# Side-chain edits in a minibinder against Type-1A pilin

Target, Type-1A pilin from Enterobacterales: MKKNLLASLIAATSIFAVNNALATDGTIDFTGEIIDQACELATGSDALKVNLGKVSKTALPTAGSTAAATKFTIKLINCPATVTTASVKFDAESYLGDDQVIKLKEETGVATGVGIQITDDANTVVPLFTASKNYPLQQNVENNLDFRARYIAKSSTVTPGPANATATFTINYN

Starting binder, 82 residues: SWRRDLEARMRLRAPDGDIVEQRERATFVRDGDRLYLEQGDRRFDFDFEPLDDRRYRGRGTFDVEYDGRRLRARATHNVTLR

Predicted starting complex, target first:
């Protein structure tokens, strides 16, 4: 009986190749194991949406100003006894190379001069691509990994508009 | 700084003992002192270190879906540049 593997490393599904050149610059070989040492995401945490609400430009008067800090929770259940902590890595497009700030989705009328920043439950900034602090895990309970998302001004001139962003996350267990 | 387009080849032992294989594309990136693998907007540090001009070794874990279950893979990552 054959079982399917779907890895999180996803190549682009559409490639327009005029000359159809499939050559690569090399290879990466992953050799290892699939481990059964992970918690499950609770219902609702796999489609996480955070509503930061409406923000006025007067709440963001200077670069570095923050507004609309809103808690969101990654919920883990059925954690095995072999894992005692978890940390979270968020991946998204950064604001002009600043890995502490998520770039807003490009769309008509998008707010300018502002991005989205994530903090842990102690209000420490969690940069993109970097694992958060470790959160403790317990068996037989719902484990809540609390974070906050907030707007952060990257300019003294913030314009109103849509302020949406998408991030993916990876959970690391210890 | 440079970027290299790689064929990603996975060979993983599943919990039931089966060997599973998959092929993908990914970009290997050097940005200053940082080395990482990029796929879409995801970035994986994997603690890559150079072995020589053309070979790098990393390690780490990443998400997989196996038999309908969300699990982790733990692997050694060997890069060979052409």
């Amino acid at each position: 009986m054959k079982k399917n593997l779907l890895a999180s490393l996803i190549a682009a599904t559409s490639i327009f190749a005029v000359n159809n050149a499939l050559a690569t610059d090399g290879t990466i070989d992953f050799t290892g194991e699939i481990i059964d040492q992970a918690c499950e995401l609770a219902t609702g945490s796999d489609a996480l949406k955070v509503n930061l609400g409406k923000v006025s430009k007067t709440a963001l008067p200077t670069a570095g100003s923050t507004a609309a800090a809103t808690k969101f929770t990654i919920k883990l259940i059925n954690c095995p006894a072999t894992v005692t902590t978890a940390s979270v890595k968020f991946d998204a497009e950064s604001y002009l190379g600043d890995d502490q700030v998520i770039k807003l989705k490009e769309e008509t009328g998008v707010a300018t001069g502002v991005g989205i920043q994530i903090t842990d439950d102690a209000n420490t900034v969690v940069p993109l691509f970097t694992a958060s602090k470790n959160y403790p895990l317990q068996q037989n309970v719902e484990n809540n990994l609390d974070f906050r998302a907030r707007y952060i001004a990257k300019s003294s001139t913030v314009t109103p508009g849509p302020a949406n962003a998408t991030a993916t996350f990876t959970i690391n267990y210890n | 700084s440079w970027r290299r387009d790689l064929e990603a080849r996975m060979r993983l032992r599943a919990p039931d003992g089966d060997i599973v294989e998959q092929r993908e594309r990914a970009t290997f990136v050097r940005d200053g002192d940082r080395l990482y693998l990029e796929q879409g907007d995801r970035r994986f540090d994997f603690d890559f270190e150079p072995l020589d001009d053309r070979r790098y070794r990393g390690r780490g874990t990443f998400d997989v879906e196996y038999d309908g279950r969300r699990l982790r893979a733990r692997a050694t990552h060997n890069v060979t540049l052409r």

The site centred on an extended stretch of the pilin, Asp25 to Asp36. Binder strands 1 and 7 flanked it with backbone hydrogen bonds, and nonpolar side chains surrounded target Ile28, Phe30 and Ile34. Other contacts reached the pilin's two ends and a patch around its Asp91. All structures and effects on binding were computed by a model, and none was measured.

## Along the pilin's N-terminal region

The first mutant, Asp16Thr, altered a binder loop residue that formed a salt bridge with target Lys3. The edit was predicted to be tolerated but brought no gain, so the starting design remained the running best. Threonine made no lasting contact, suggesting that the bridge contributed little.

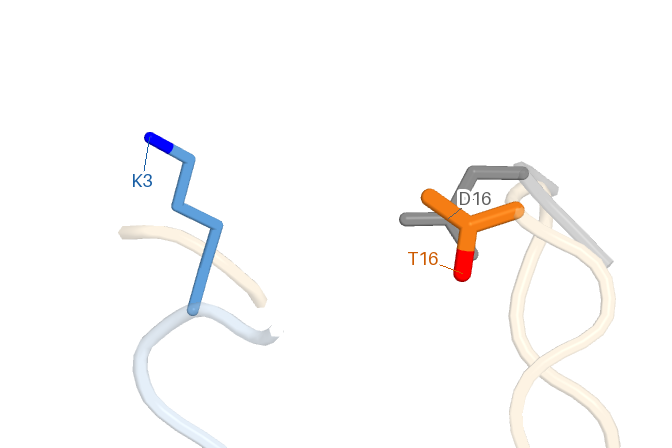
Asp16Thr beside target Lys3, with the old side chain in gray, the new one in orange and the target residue in blue. Dashes in these pictures mark polar contacts in a single prediction; the text follows the consensus of the predictions, so the two can differ.

The next mutant combined Gln39Val, Asp63Gln and Arg74Leu. Gln39 had hydrogen-bonded to the backbone of target Ile10, Asp63 had grazed the pilin, and Arg74 had formed a salt bridge with target Glu33. By the model, binding was about as likely as before, and the edits were dropped. Val39 rested against target Leu9, while Leu74 kept the backbone bond to target Glu33 without the apparently dispensable salt bridge.

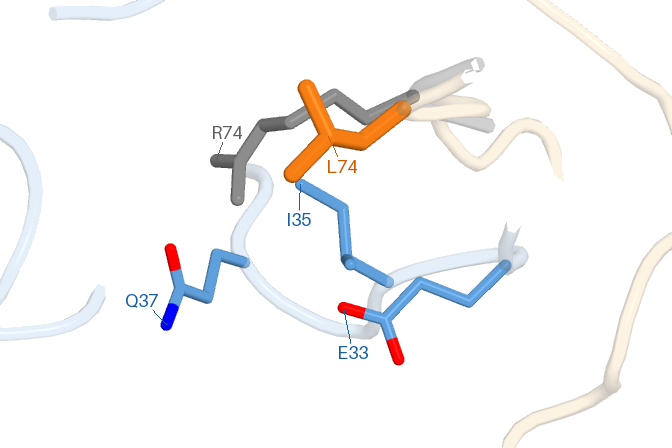
Arg74Leu with target Glu33, Ile35 and Gln37.

Arg3Lys, Arg4Lys and Ala75Leu changed two arginines near target Asp25 and an alanine lying against target Phe30. The set was predicted to be neutral and was not retained. Each replacement kept its predecessor's contacts, so position 75 seemed to have room for leucine.

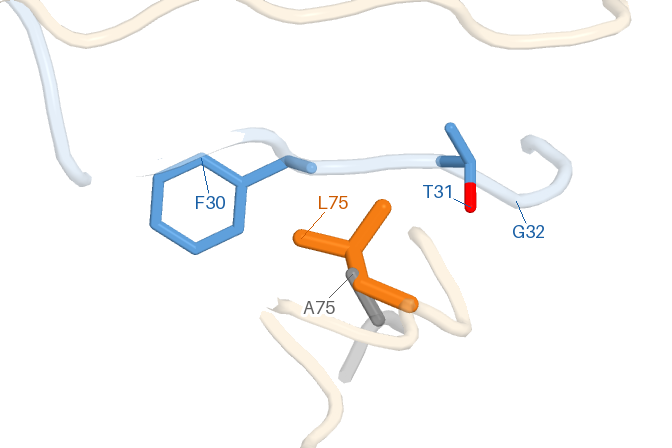
Ala75Leu with target Phe30, Thr31 and Gly32.

Arg11Val, Asp67Gln and Asn78Lys followed. Arg11 and Asn78 had paired with the pilin strand through their backbones, and Asp67 had formed a salt bridge with target Lys3. Neither gain nor loss was predicted, and the running best stood. Gln67 lost the bridge, but Val11 and Lys78 preserved the pairing, which probably depended little on these side chains.

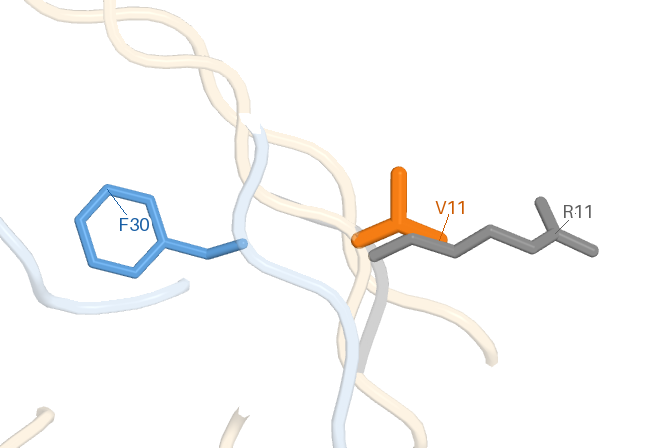
Arg11Val with target Phe30.

Another mutant carried Glu24Gly, Arg25Lys and Glu65Leu. Binder Glu24 had only brushed the pilin, Arg25 had contacted target Leu22 and Thr24, and Glu65 had shared a backbone bond with target Leu6. The edits were predicted to be tolerated, without benefit, and were left behind. Nearly all those contacts faded, implying that they were peripheral.

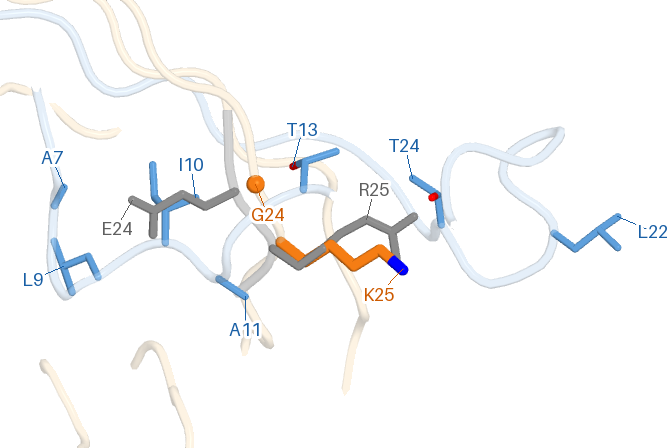
Arg25Lys and Glu24Gly with target residues including Leu9, Ile10, Leu22 and Thr24.

## The central pilin strand and its flanks

Leu6Lys replaced a binder leucine that lay across target Gly26, Thr27 and Ile28. This mutant was less likely to bind, by the model, and was discarded. It could not be placed reliably on the target, leaving its contacts unknown. A charged group was plausibly a poor partner for nonpolar target Ile28.

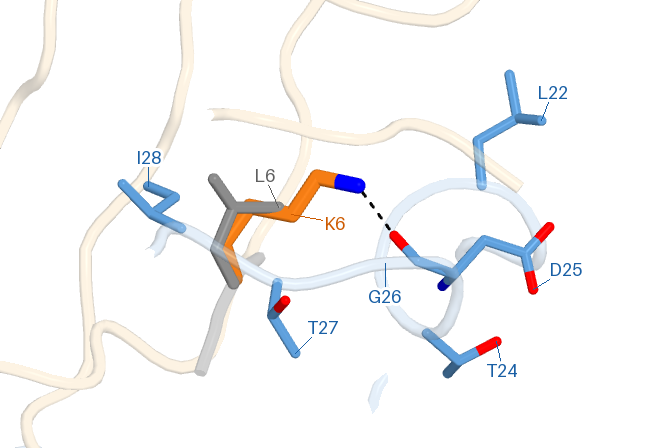
Leu6Lys with target residues including Gly26, Thr27 and Ile28.

Ala14Ser, Phe46Tyr and Asp63Glu involved residues in glancing contact: Ala14 with target Ile34, Phe46 with target Phe30, and Asp63 with target Ala7, Ser8 and Thr170. Together they gave a predicted gain and became the running best. The new residues still touched only lightly, with Glu63 now near target Ser8, Leu9 and Ala11. The contacts did not explain the gain, and no single edit could be credited.

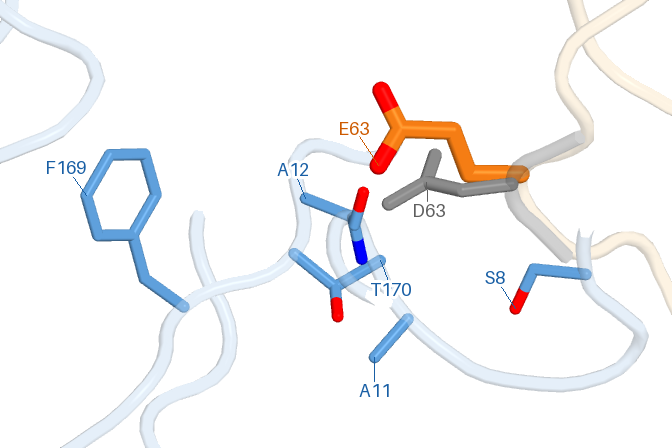
Asp63Glu with target residues including Ser8, Ala11 and Thr170.

Leu37Ile, Asn78Asp and Thr80Arg were made on that background. Leu37 had touched target Ile28 and Phe30, while the other two had backbone bonds to target Asp29 and Thr27. The prediction hardly moved, and the edits were not kept. Ile37 reached only target Ile28, but it remained nonpolar and both backbone bonds survived, which may explain the tolerance.

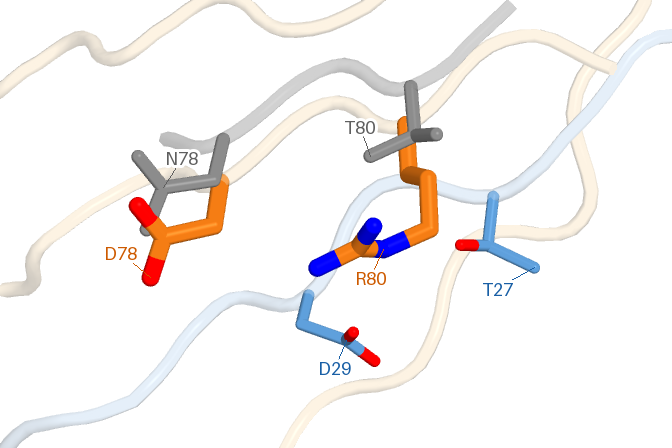
Asn78Asp and Thr80Arg with target Thr27 and Asp29.

Next came Asp5Asn, Glu65Lys and Arg74Lys. Asp5 had sat close to the likewise negative target Asp25, Glu65 by then only skimmed target Leu5 and Leu6, and Arg74 still bridged to target Glu33. The combination was predicted to be advantageous and was carried forward. Asn5 kept its backbone bonds without the charge, Lys65 paired with the backbone of target Leu6, and Lys74 retained only its backbone bond. Reduced repulsion or firmer pairing could have been responsible, but the edits were not separated.

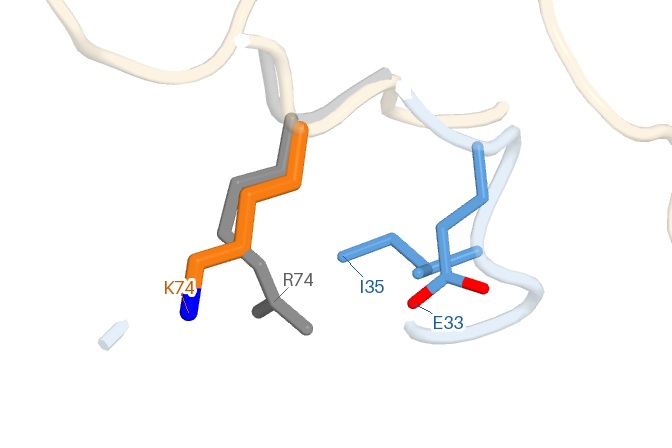
Arg74Lys with target Glu33 and Ile35.

## Binder strand 4

Arg43Ser shortened a residue that formed a salt bridge with target Asp99, leaned on target Phe129 and bonded through its backbone to target Lys89 and Asp91. The result was a large predicted loss, and the edit was rejected. Serine hydrogen-bonded to target Lys89 and Asp91 but reached neither of the other partners. Short polar contacts apparently could not replace a long, positive side chain.

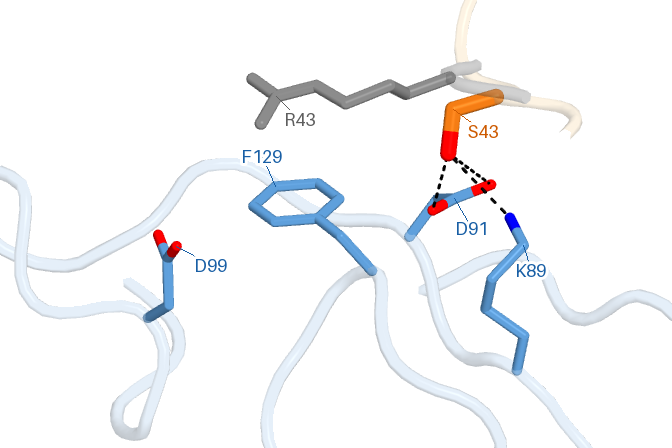
Arg43Ser with target Lys89, Asp91, Asp99 and Phe129.

Phe44Arg exchanged the neighbouring ring, which had rested on target Ser8 and Leu9. It was predicted to be severely damaging and was not kept. Arginine still touched target Leu9 and bonded to its backbone, but it brought a positive charge close to target Lys89. Repulsion and the loss of aromatic surface probably outweighed the added bond.

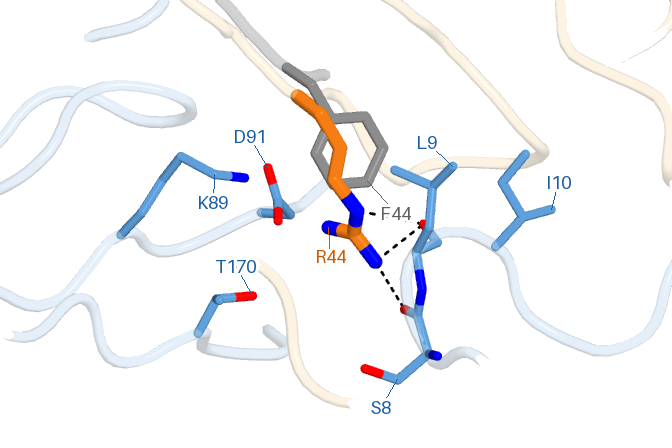
Phe44Arg with target residues including Ser8, Leu9 and Lys89.

## Binder strand 7 and its surroundings

Arg4Gln, Leu37His and Arg72Glu were tried together. Arg4 had touched target Asp25, Leu37 had met target Ile28 and Phe30, and Arg72 had contacted target Ile35 and Ile171 to Tyr173. The model rated this mutant less likely to bind, leaving the running best unchanged. Gln4 kept its contact, His37 lost target Ile28, and Glu72 traded hydrogen bonds with target Ile171 and Asn172 for one with target Tyr173. Added polarity at position 37 and charge reversal at 72 were both possible causes.

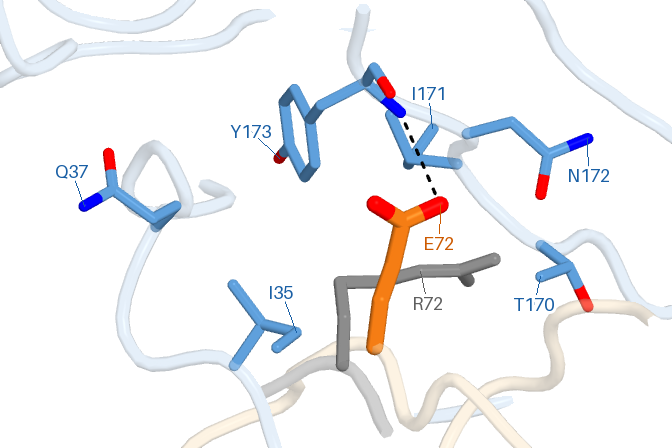
Arg72Glu with target residues including Ile35, Ile171, Asn172 and Tyr173.

Ala73Lys replaced a methyl group that sat against target Ile34. A predicted loss followed, and alanine was retained. Lysine merely grazed target Leu9, Phe30, Glu33 and Ile34, and other binder residues lost contacts with target Leu5 and Ala7. A long, charged side chain probably disturbed this nonpolar cluster.

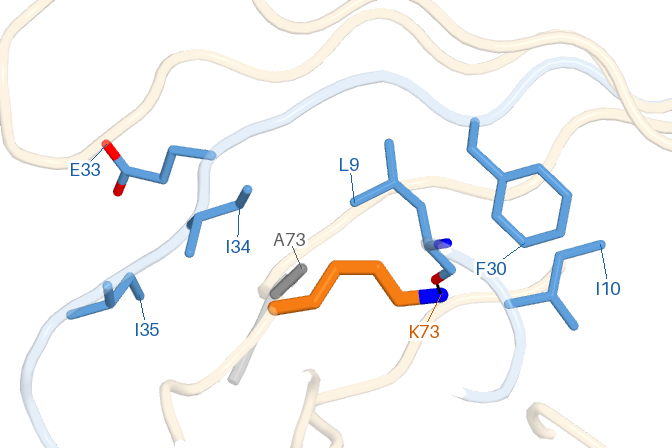
Ala73Lys with target residues including Leu9, Phe30, Glu33 and Ile34.

## The pilin surfaces around Ala92 and Asp36

Asp41Tyr changed a binder loop residue that touched target Ala92. The mutant was more likely to bind, by the model, and became the running best. Tyrosine kept that contact and extended to target Glu93, lying against it and forming a hydrogen bond. A larger, neutral hydrogen-bond donor presumably suited this acidic neighbour better than aspartate did.

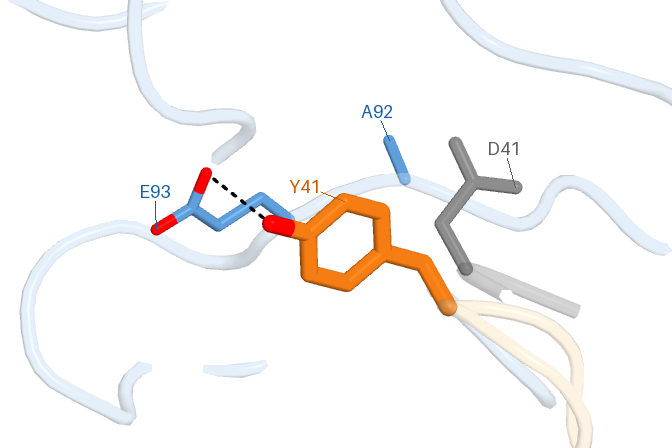
Asp41Tyr with target Ala92 and Glu93.

Arg43Phe put a ring in place of the arginine that engaged target Lys89, Asp91, Asp99 and Phe129. Binding became far less likely, by the model, and the edit was dropped. Phenylalanine touched target Asp91 and Phe129, but the salt bridge and backbone bonds disappeared and the binder shifted. Both serine and phenylalanine lacked the bridge to target Asp99, pointing to it as a likely requirement.

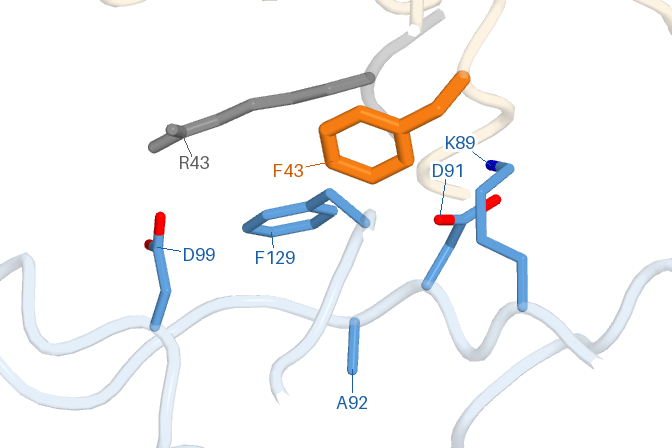
Arg43Phe with target residues including Asp91, Asp99 and Phe129.

Leu71Tyr enlarged a residue lying against target Ile34, Asp36 and Gln37. This edit was predicted to be advantageous and joined the running best. Tyrosine had the same partners, while the adjacent binder Arg70 and Arg72 rearranged their contacts. A ring with a polar tip may have fitted this mixed surface better, although the contacts gave no clear explanation.

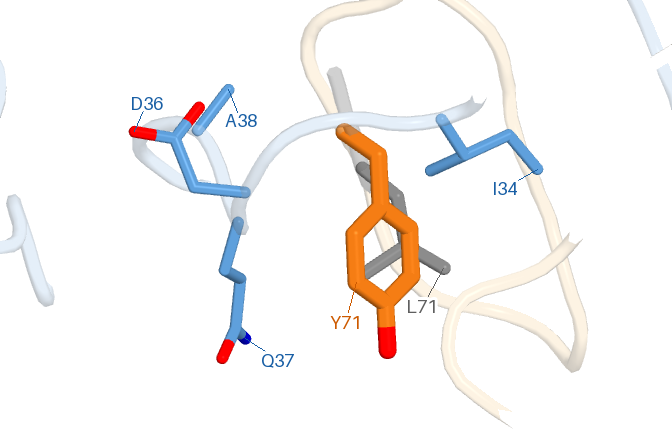
Leu71Tyr with target Ile34, Asp36, Gln37 and Ala38.

Asn5Asp, Tyr41Asp and Tyr46Phe restored three starting residues. Asn5 had bonded to target Asp25, Tyr41 had engaged target Ala92 and Glu93, and Tyr46 had lain against target Phe30. The reversion was predicted to be damaging and was not adopted. Asp5 again faced a like charge and Asp41 lost target Glu93, whereas Phe46 kept its contact. The earlier single edit implicated position 41, but the shares of the other two remained unresolved.

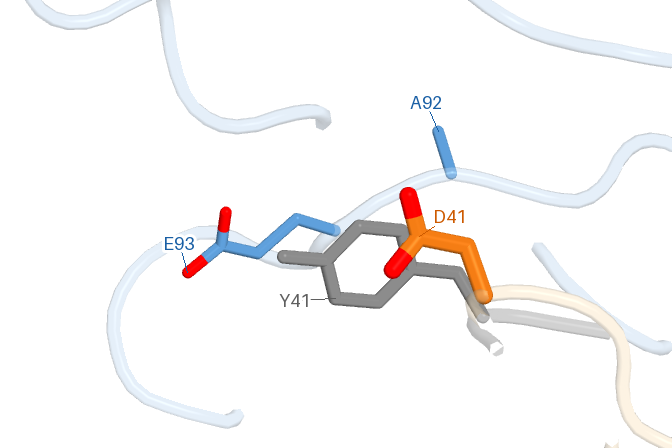
Tyr41Asp with target Ala92 and Glu93.

## The whole interface

The best design overall carried Asp5Asn, Ala14Ser, Asp41Tyr, Phe46Tyr, Asp63Glu, Glu65Lys, Leu71Tyr and Arg74Lys. By the model, it was far more likely to bind than the starting design, and its interface was predicted with confidence.

Final binder: SWRRNLEARMRLRSPDGDIVEQRERATFVRDGDRLYLEQGYRRFDYDFEPLDDRRYRGRGTFEVKYDGRRYRAKATHNVTLR

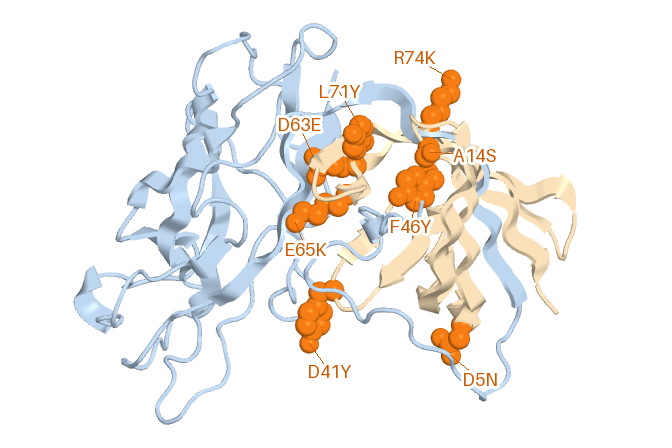
The final complex, with the target in pale blue, the binder in pale orange and side chains that differ from the start as orange spheres.

The predictions favored a binder that held the pilin's Asp25 to Asp36 stretch between two backbone-paired strands and kept nonpolar side chains against it, notably binder Leu6 at target Ile28 and the small Ala73 at target Ile34. Beyond that strand, they favored arginine at binder position 43 to reach target Asp99, and phenylalanine at 44 against target Leu9. Tyrosine was preferred at binder position 41, beside target Glu93, and at 71, across target Ile34, Asp36 and Gln37. A neutral residue at binder position 5 also appeared suitable, though it was tested only in combinations.

Binder positions 11, 16, 67, 74, 78 and 80 accepted the replacements tried, even where a salt bridge was lost. The predictions argued against lysine at binder positions 6 and 73, a positive charge at 44 near target Lys89, and giving up the arginine at 43.